# Nanobody substitutions at a helical surface of uracil-DNA glycosylase

The nanobody (VHH) covered the C-terminal helix of a Roseobacteraceae uracil-DNA glycosylase, the short tail beyond it and the end of a neighbouring helix. This surface offered a largely nonpolar stretch of proline and alanine, bordered by acidic side chains.

Target sequence: MTLEDYTNILRNKTGQPVPDFDPDGPLSDAEYLVVLLRPGQRGAGQTNILSPTKNDDQTARNMRELFTDAGWEMDRILFSNICPYPDPAGGNAKPTSEEIRLGTAYLRRLITLLPKLKAVALMGLDAQKAAPELKNLGVKVVCTYHPSPLVKANKSKYETIVPNLAAILERK

Starting nanobody sequence: QVQLQESGGGLVQAGGSLRLSCAASGSISSINYMGWYRQAPGKQREFVAISLRRGTLYAGSVKGRFTISRDNAKNTVYLQMNSLEPEDTAVYYCNVLDGRVLYWGQGTQVTVSA

Predicted starting complex, target first:
């Protein structure tokens, strides 16, 4: 199963606008997987692409800085979300418990498609709920706070992100 | 309960050098990560350097000028700062990650005059 097949399966199962992975990113060659909350809303006529290098919002800028500082090679990171589609109501609602449960199953499948994967970062409380389900896949999992501007304003939380990302690269 | 104490800050002219030290004490398990951050007046605290068991990481602004090292027998991390410039003026903090808990020192002032 390819990443394109994976995305199309999710579109069919959910009936939702699941964005493509960045075609200029590592795709199945990814060494790192970053899991955030859910895709933002998108403008009419555009395909949403999961890329902090192509997005120009504050969360994307924060991610670029954090991963660079932690020694995660941006060109080797695949970006994803615990809920793979935007808020169906058109807002910014958090994923429901059922969306997180189903999203965790999708995430487990995605990981099986990444043979070079070294580590997974679960960024934020909702993404971290997937951590127990990933332990049996034999991948390194690091949990951090979300890189949002709101978290950045909370210095004590934000300052833990780089140390945790950096430390997982050296374990075992 | 980890306690950290920085030392070695001071006033130096641009182009000069300083060496910072940070000694860790208390209930310490195996320390994998030791690091340095800094905070300039009116700015957010920012990453400077990280020492891991098998490598080091540096912020782009200090790479090639600063060197982090550690003495595991003394539970001490060092930051050698060369070619200092006025923009390096800040309070420098060390930190240690023990498990998932990040411990911070009290900071040491570094002032670089033109």
């Amino acid at each position: 199963m390819t990443l394109e097949d994976y995305t199309n399966i999710l579109r069919n199962k959910t009936g939702q606008p699941v964005p493509d992975f960045d075609p200029d990113g590592p795709l199945s060659d990814a060494e790192y997987l970053v899991v955030l909350l859910r895709p933002g809303q998108r403008g009419a006529g555009q395909t949403n692409i999961l890329s902090p290098t192509k997005n120009d919002d504050q969360t994307a800028r924060n991610m670029r800085e954090l991963f660079t500082d932690a020694g995660w090679e941006m060109d080797r990171i695949l970006f994803s979300n615990i809920c793979p589609y935007p808020d169906p109501a058109g807002g910014n609602a958090k994923p429901t418990s059922e969306e997180i449960r189903l999203g965790t199953a999708y995430l487990r499948r995605l990981i099986t498609l990444l043979p070079k994967l070294k580590a997974v970062a679960l960024m934020g409380l909702d993404a971290q709920k997937a951590a127990p389900e990933l332990k049996n896949l034999g991948v390194k999992v690091v949990c951090t706070y979300h890189p949002s501007p709101l978290v950045k304003a909370n210095k004590s939380k934000y300052e833990t992100i780089v140390p945790n990302l950096a430390a997982i690269l050296e374990r075992k | 309960q980890v306690q950290l104490q920085e030392s070695g800050g001071g006033l130096v002219q641009a182009g000069g050098s300083l060496r910072l030290s940070c000694a860790a004490s208390g209930s310490i398990s195996s320390i994998n990560y030791m690091g340095w951050y800094r905070q300039a007046p009116g700015k957010q605290r920012e990453f400077v350097a990280i020492s891991l068991r098998r490598g080091t990481l540096y912020a782009g602004s200090v790479k090639g000028r600063f060197t982090i090292s550690r003495d595991n027998a003394k539970n001490t991390v060092y930051l050698q700062m060369n070619s200092l410039e006025p923009e390096d003026t800040a309070v420098y903090y060390c930190n240690v990650l023990d498990g998932r808990v990040l411990y911070w020192g009290q900071g040491t002032q570094v002032t670089v005059s033109a």

All structures and outcomes described here were predicted by computation, and none was checked by experiment.

In the starting design, binder Tyr33 (CDR1) lay against target Pro163. From CDR3, Leu97 met target Asn164, and Leu102 covered target Thr160 and Pro163. From CDR2, Leu52 touched target Ala166 and Glu170, Arg54 made a backbone hydrogen bond to that glutamate, and Leu57 rested on target Ala70 and Gly71. Framework residues Arg45 and Trp104 contacted target Glu159, the arginine through a salt bridge, while binder Phe47 met target Asp69.

Each variant was made from, and compared with, the best design so far, called the parent.

## L57F

L57F in CDR2 was predicted to be strongly deleterious. The leucine had fitted against target Ala70 and Gly71, whereas the phenylalanine variant could not be placed reliably on the target. A rigid ring may have been too bulky so near the target backbone.

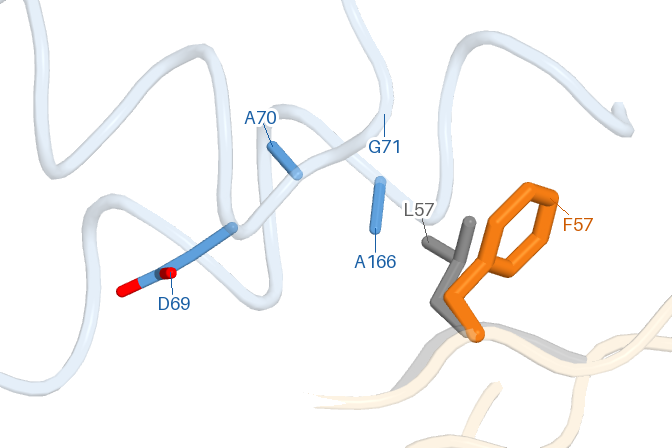
L57F overlaid on the parent's pose near target Asp69, Ala70, Gly71 and Ala166, with the old side chain gray, the new one orange and target residues blue. Here and below, any dashes link polar atoms that lie close in one sampled model; some don't hold up in repeat predictions, and the text doesn't count them.

## R53N/R54V

The CDR2 pair R53N/R54V was predicted to be beneficial. Binder Arg53 had only grazed target Glu170, but Asn53 settled against it and made a backbone hydrogen bond. Val54 kept its predecessor's backbone bond and contact, and binder Asn32 also reached the glutamate. A closer fit around this residue plausibly helped, although neither substitution was tested alone. The variant became the parent.

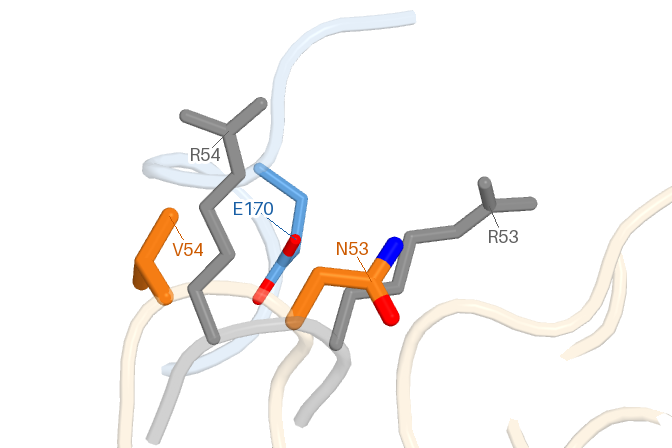
R53N/R54V beside target Glu170.

## V54H

V54H was predicted to be helpful and was carried forward. Binder Val54 had leaned on target Glu170 and bonded to it through the backbone, while histidine made only marginal contact. The contacts did not explain the gain.

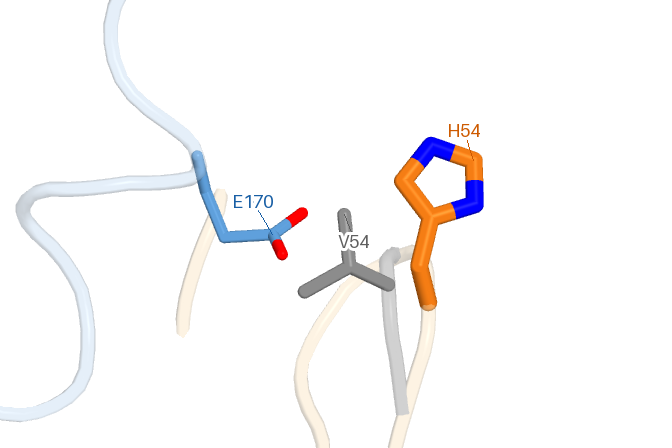
V54H beside target Glu170.

## L102F

In CDR3, L102F was predicted to be very harmful. The leucine had spanned target Thr160 and Pro163, about a helical turn apart, and with phenylalanine no dependable binding arrangement emerged. This patch probably suited the shape of leucine better than a larger, flat ring.

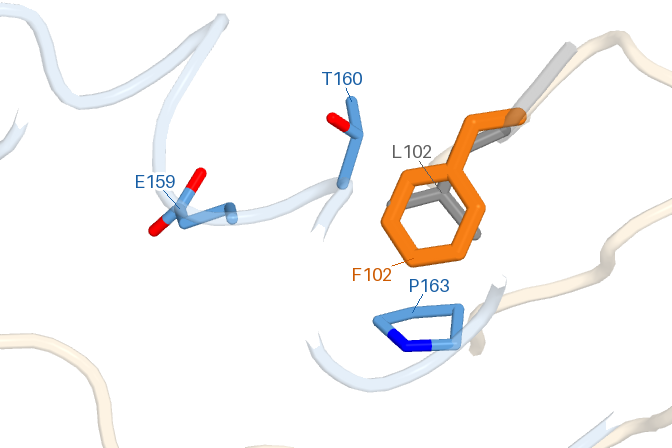
L102F overlaid on the parent's pose, with target Glu159, Thr160 and Pro163.

## L52M

The prediction for L52M in CDR2 was strongly deleterious. Binder Leu52 had sat against target Ala166 and Glu170, and methionine left the nanobody's placement uncertain. Since both side chains are nonpolar, leucine's branched shape seemed to matter beyond hydrophobicity.

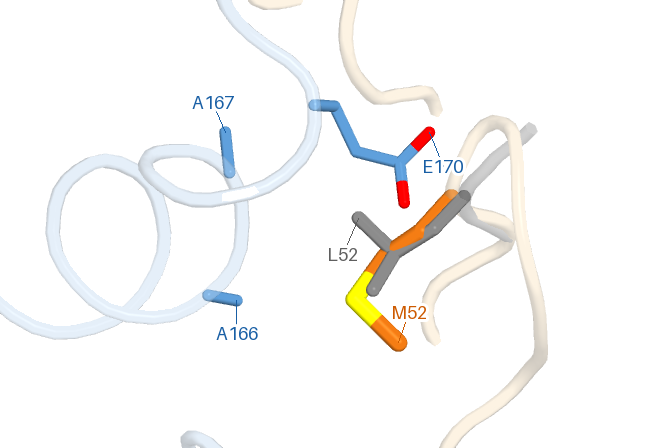
L52M superimposed on the parent's pose, with target Ala166, Ala167 and Glu170.

## L52K/L102F

Together, L52K/L102F were predicted to be very harmful. The pair replaced the leucine on target Ala166 and Glu170 and the one on target Thr160 and Pro163, and no trustworthy complex resulted. Lysine could in principle pair with the glutamate, but it did not rescue L102F, and its own effect remained unknown.

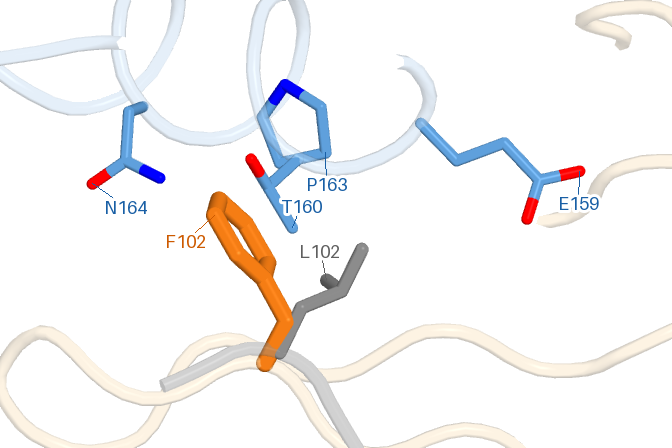
L102F, from L52K/L102F, overlaid on the parent's pose with target Glu159, Thr160, Pro163 and Asn164.

## L57V

L57V was predicted to be neutral. The shorter valine still reached target Gly71 but lost Ala70, while binder Tyr33 gained contact with target Ala166 and binder Asn53 with target Glu170. These gains may have offset the loss. The position apparently tolerated shortening better than enlargement, and the parent kept leucine.

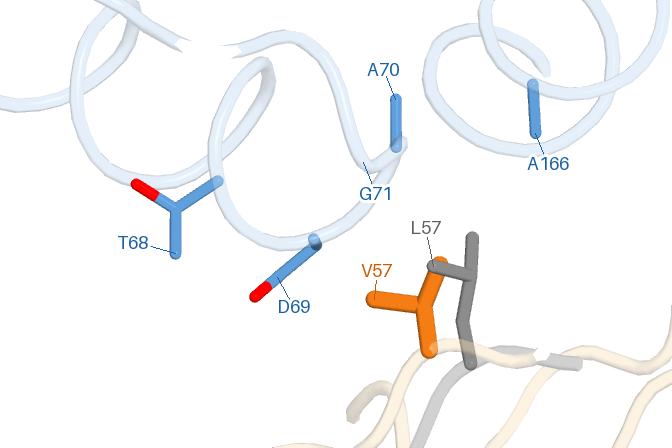
L57V with target Thr68, Asp69, Ala70, Gly71 and Ala166.

## H54G

A strongly deleterious effect was predicted for H54G. Histidine had merely brushed target Glu170, and glycine made no persistent contact. Binder Asn53, however, lost its backbone hydrogen bond to the glutamate, although binder Asn32 gained a bond to the backbone of target Ala167. Glycine's flexibility may have loosened CDR2 and disturbed its neighbour.

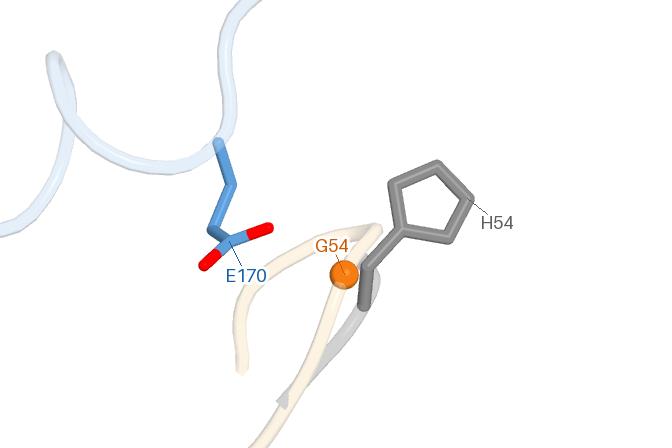
H54G beside target Glu170.

## L52I

L52I was predicted to be very harmful. Isoleucine retained target Ala166 but exchanged Glu170 for Leu169. Binder Ile50 and Leu57 picked up target Ala166 and Arg171, respectively, while binder Asn53 lost its backbone bond to target Glu170. Branching closer to the backbone may have shifted the loop, at a cost the new contacts did not repay.

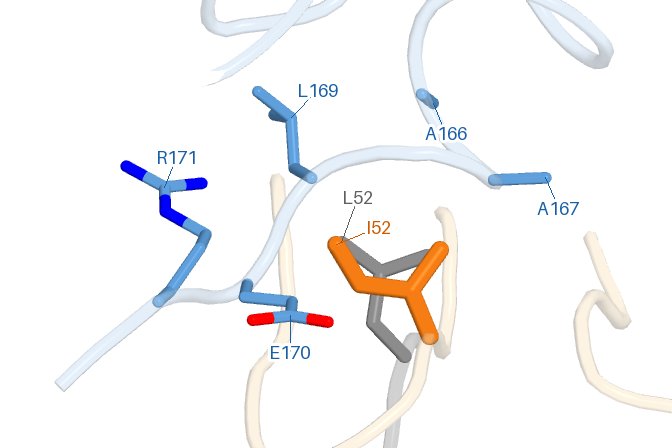
L52I with target Ala166, Ala167, Leu169, Glu170 and Arg171.

## N53R/H54S

The combination N53R/H54S was predicted to be harmless, with no clear gain. Binder Arg53 preserved the backbone hydrogen bond to target Glu170, and Ser54 replaced histidine's faint contact with backbone and side-chain bonds to the same residue. The contacts did not reveal why these additions brought no advantage. The parent stayed unchanged.

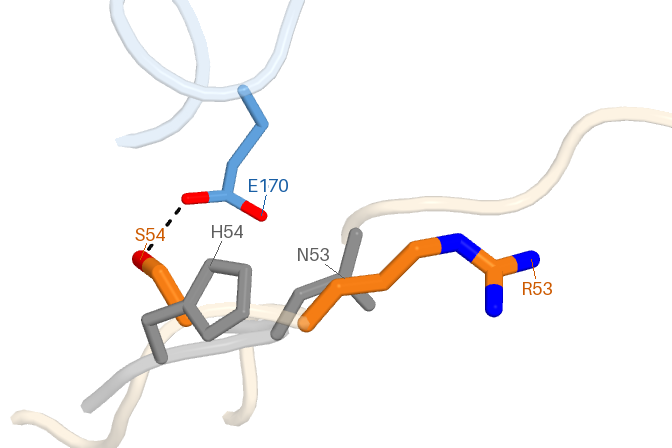
N53R/H54S beside target Glu170.

## L102P

L102P was predicted to be severely deleterious. Without the leucine over target Thr160 and Pro163, the nanobody had no well-defined placement. Proline has a shorter reach and restricts the backbone, so it may have both uncovered the patch and distorted CDR3.

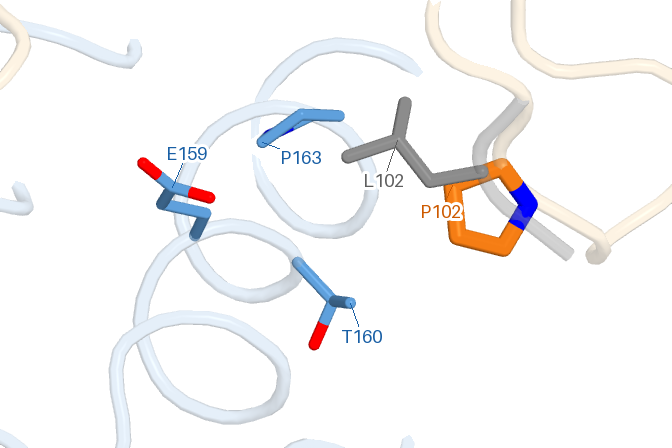
L102P overlaid on the parent's pose, with target Glu159, Thr160 and Pro163.

## N53A/L102V

For N53A/L102V, the predicted effect was very harmful. Binder Asn53 had bonded to target Glu170 and binder Leu102 had covered target Thr160 and Pro163, but the variant gave no reliable complex. Valine may have been too short for its patch, although the alanine could also have been responsible.

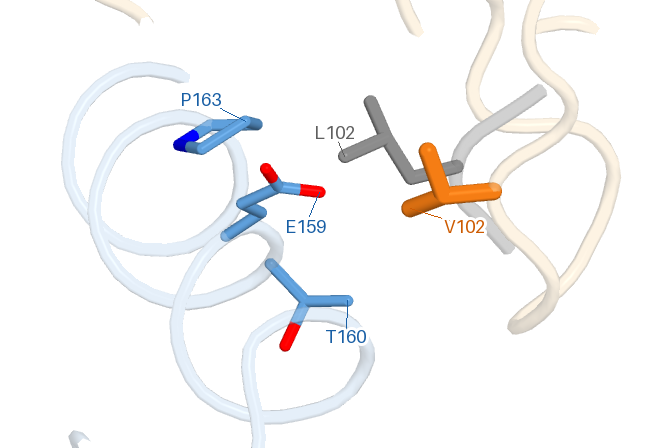
L102V, from N53A/L102V, with target Glu159, Thr160 and Pro163.

## R100N/L102G

The CDR3 pair R100N/L102G was predicted to be strongly deleterious. Asparagine removed a positive charge that had sat near target Arg171, while glycine removed the side chain on target Thr160 and Pro163. The binding mode became uncertain. Losing leucine plausibly outweighed any relief from repulsion, but the two effects were not separated.

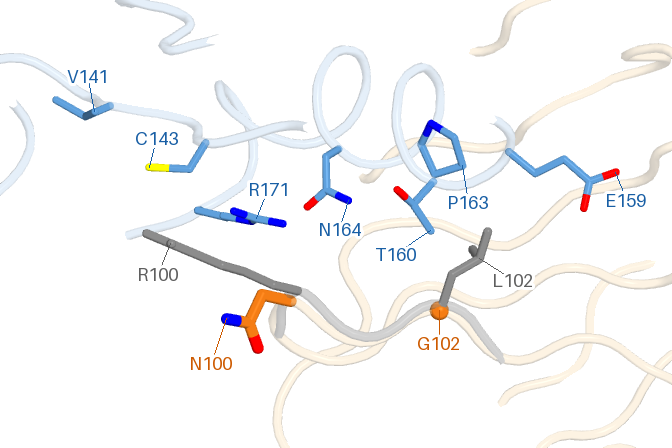
R100N/L102G overlaid on the parent's pose, with target Val141, Cys143, Glu159, Thr160, Pro163, Asn164 and Arg171.

## I31F/H54R

I31F/H54R was predicted to be beneficial, and both substitutions were carried forward. Where histidine had scarcely reached target Glu170, binder Arg54 formed a salt bridge and a backbone hydrogen bond with it, and also bonded to the backbone of target Ala166. Binder Asn53 added contact with target Glu170, and binder Arg100 with target Cys143.

Position 31 in CDR1 had no lasting target contact as either residue. The long, positively charged arginine offered the more visible explanation, but an indirect contribution from phenylalanine could not be excluded.

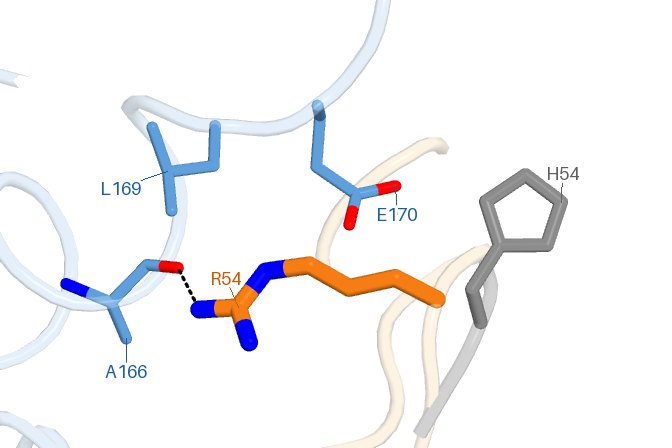
H54R, from I31F/H54R, with target Ala166, Leu169 and Glu170.

## L97V

L97V in CDR3 was predicted to be very harmful. In the parent, the leucine had rested against target Pro163 and Asn164; with valine, the nanobody could not be positioned with confidence. One carbon shorter and branched nearer the backbone, valine probably could not fill the same space against the helix.

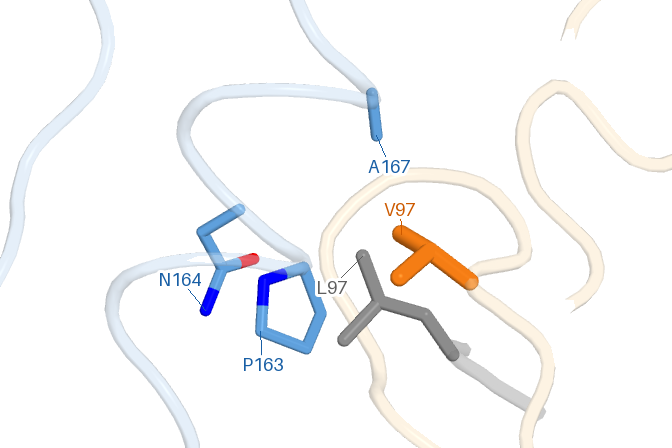
L97V with target Pro163, Asn164 and Ala167.

## Y33F/R100Q

A deleterious effect was predicted for Y33F/R100Q. Binder Phe33 kept tyrosine's contacts with target Pro163 and Ala167 and added Ala166. Binder Arg100 had touched target Cys143 and hydrogen-bonded to its backbone, whereas glutamine lay against target Asn164 instead. The lost bond was a plausible cause, though removing the tyrosine hydroxyl may also have mattered.

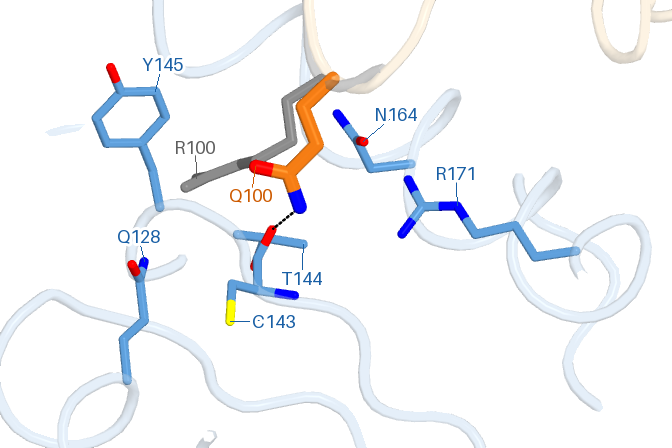
R100Q, from Y33F/R100Q, with target Gln128, Cys143, Thr144, Tyr145, Asn164 and Arg171.

## The resulting design

The best design overall was the variant produced by I31F/H54R.

Final nanobody sequence: QVQLQESGGGLVQAGGSLRLSCAASGSISSFNYMGWYRQAPGKQREFVAISLNRGTLYAGSVKGRFTISRDNAKNTVYLQMNSLEPEDTAVYYCNVLDGRVLYWGQGTQVTVSA

It was predicted to be far better than the start, with moderate confidence in the modelled interface. Because binder position 54 had returned to arginine, the net change was just I31F/R53N. In this new setting, Arg54 made a salt bridge that it had originally lacked.

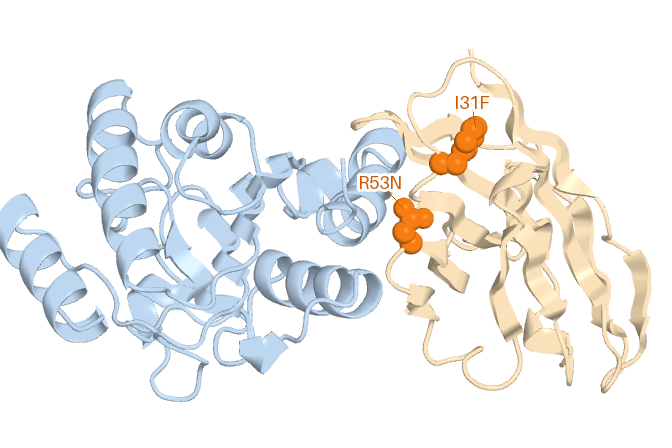
The whole final complex, with the target pale blue, the binder pale orange and side chains that differ from the start as orange spheres.

## What this target wants from a binder

Along the target helix, the predictions favored leucine at binder positions 52, 97 and 102, covering target Thr160, Pro163, Asn164, Ala166 and Glu170. Binder position 57 accepted leucine or valine beside target Gly71.

Around target Glu170, they favored backbone hydrogen bonding from CDR2, best realized with binder Asn53 and a salt-bridging Arg54 in a design that also carried Phe31. Binder Tyr33, on target Pro163 and Ala167, and binder Arg100, at target Cys143, were better kept than jointly replaced. Framework contacts completed the interface but were never varied: Arg45 and Trp104 at target Glu159, Phe47 at target Asp69, and Gln44 at target Lys155.

In the binder, the predictions argued against phenylalanine at 57 or 102, proline at 102 and glycine at 54. Even the conservative L52M, L52I and L97V were strongly disfavored, suggesting that this surface required a particular side-chain shape as well as nonpolar character.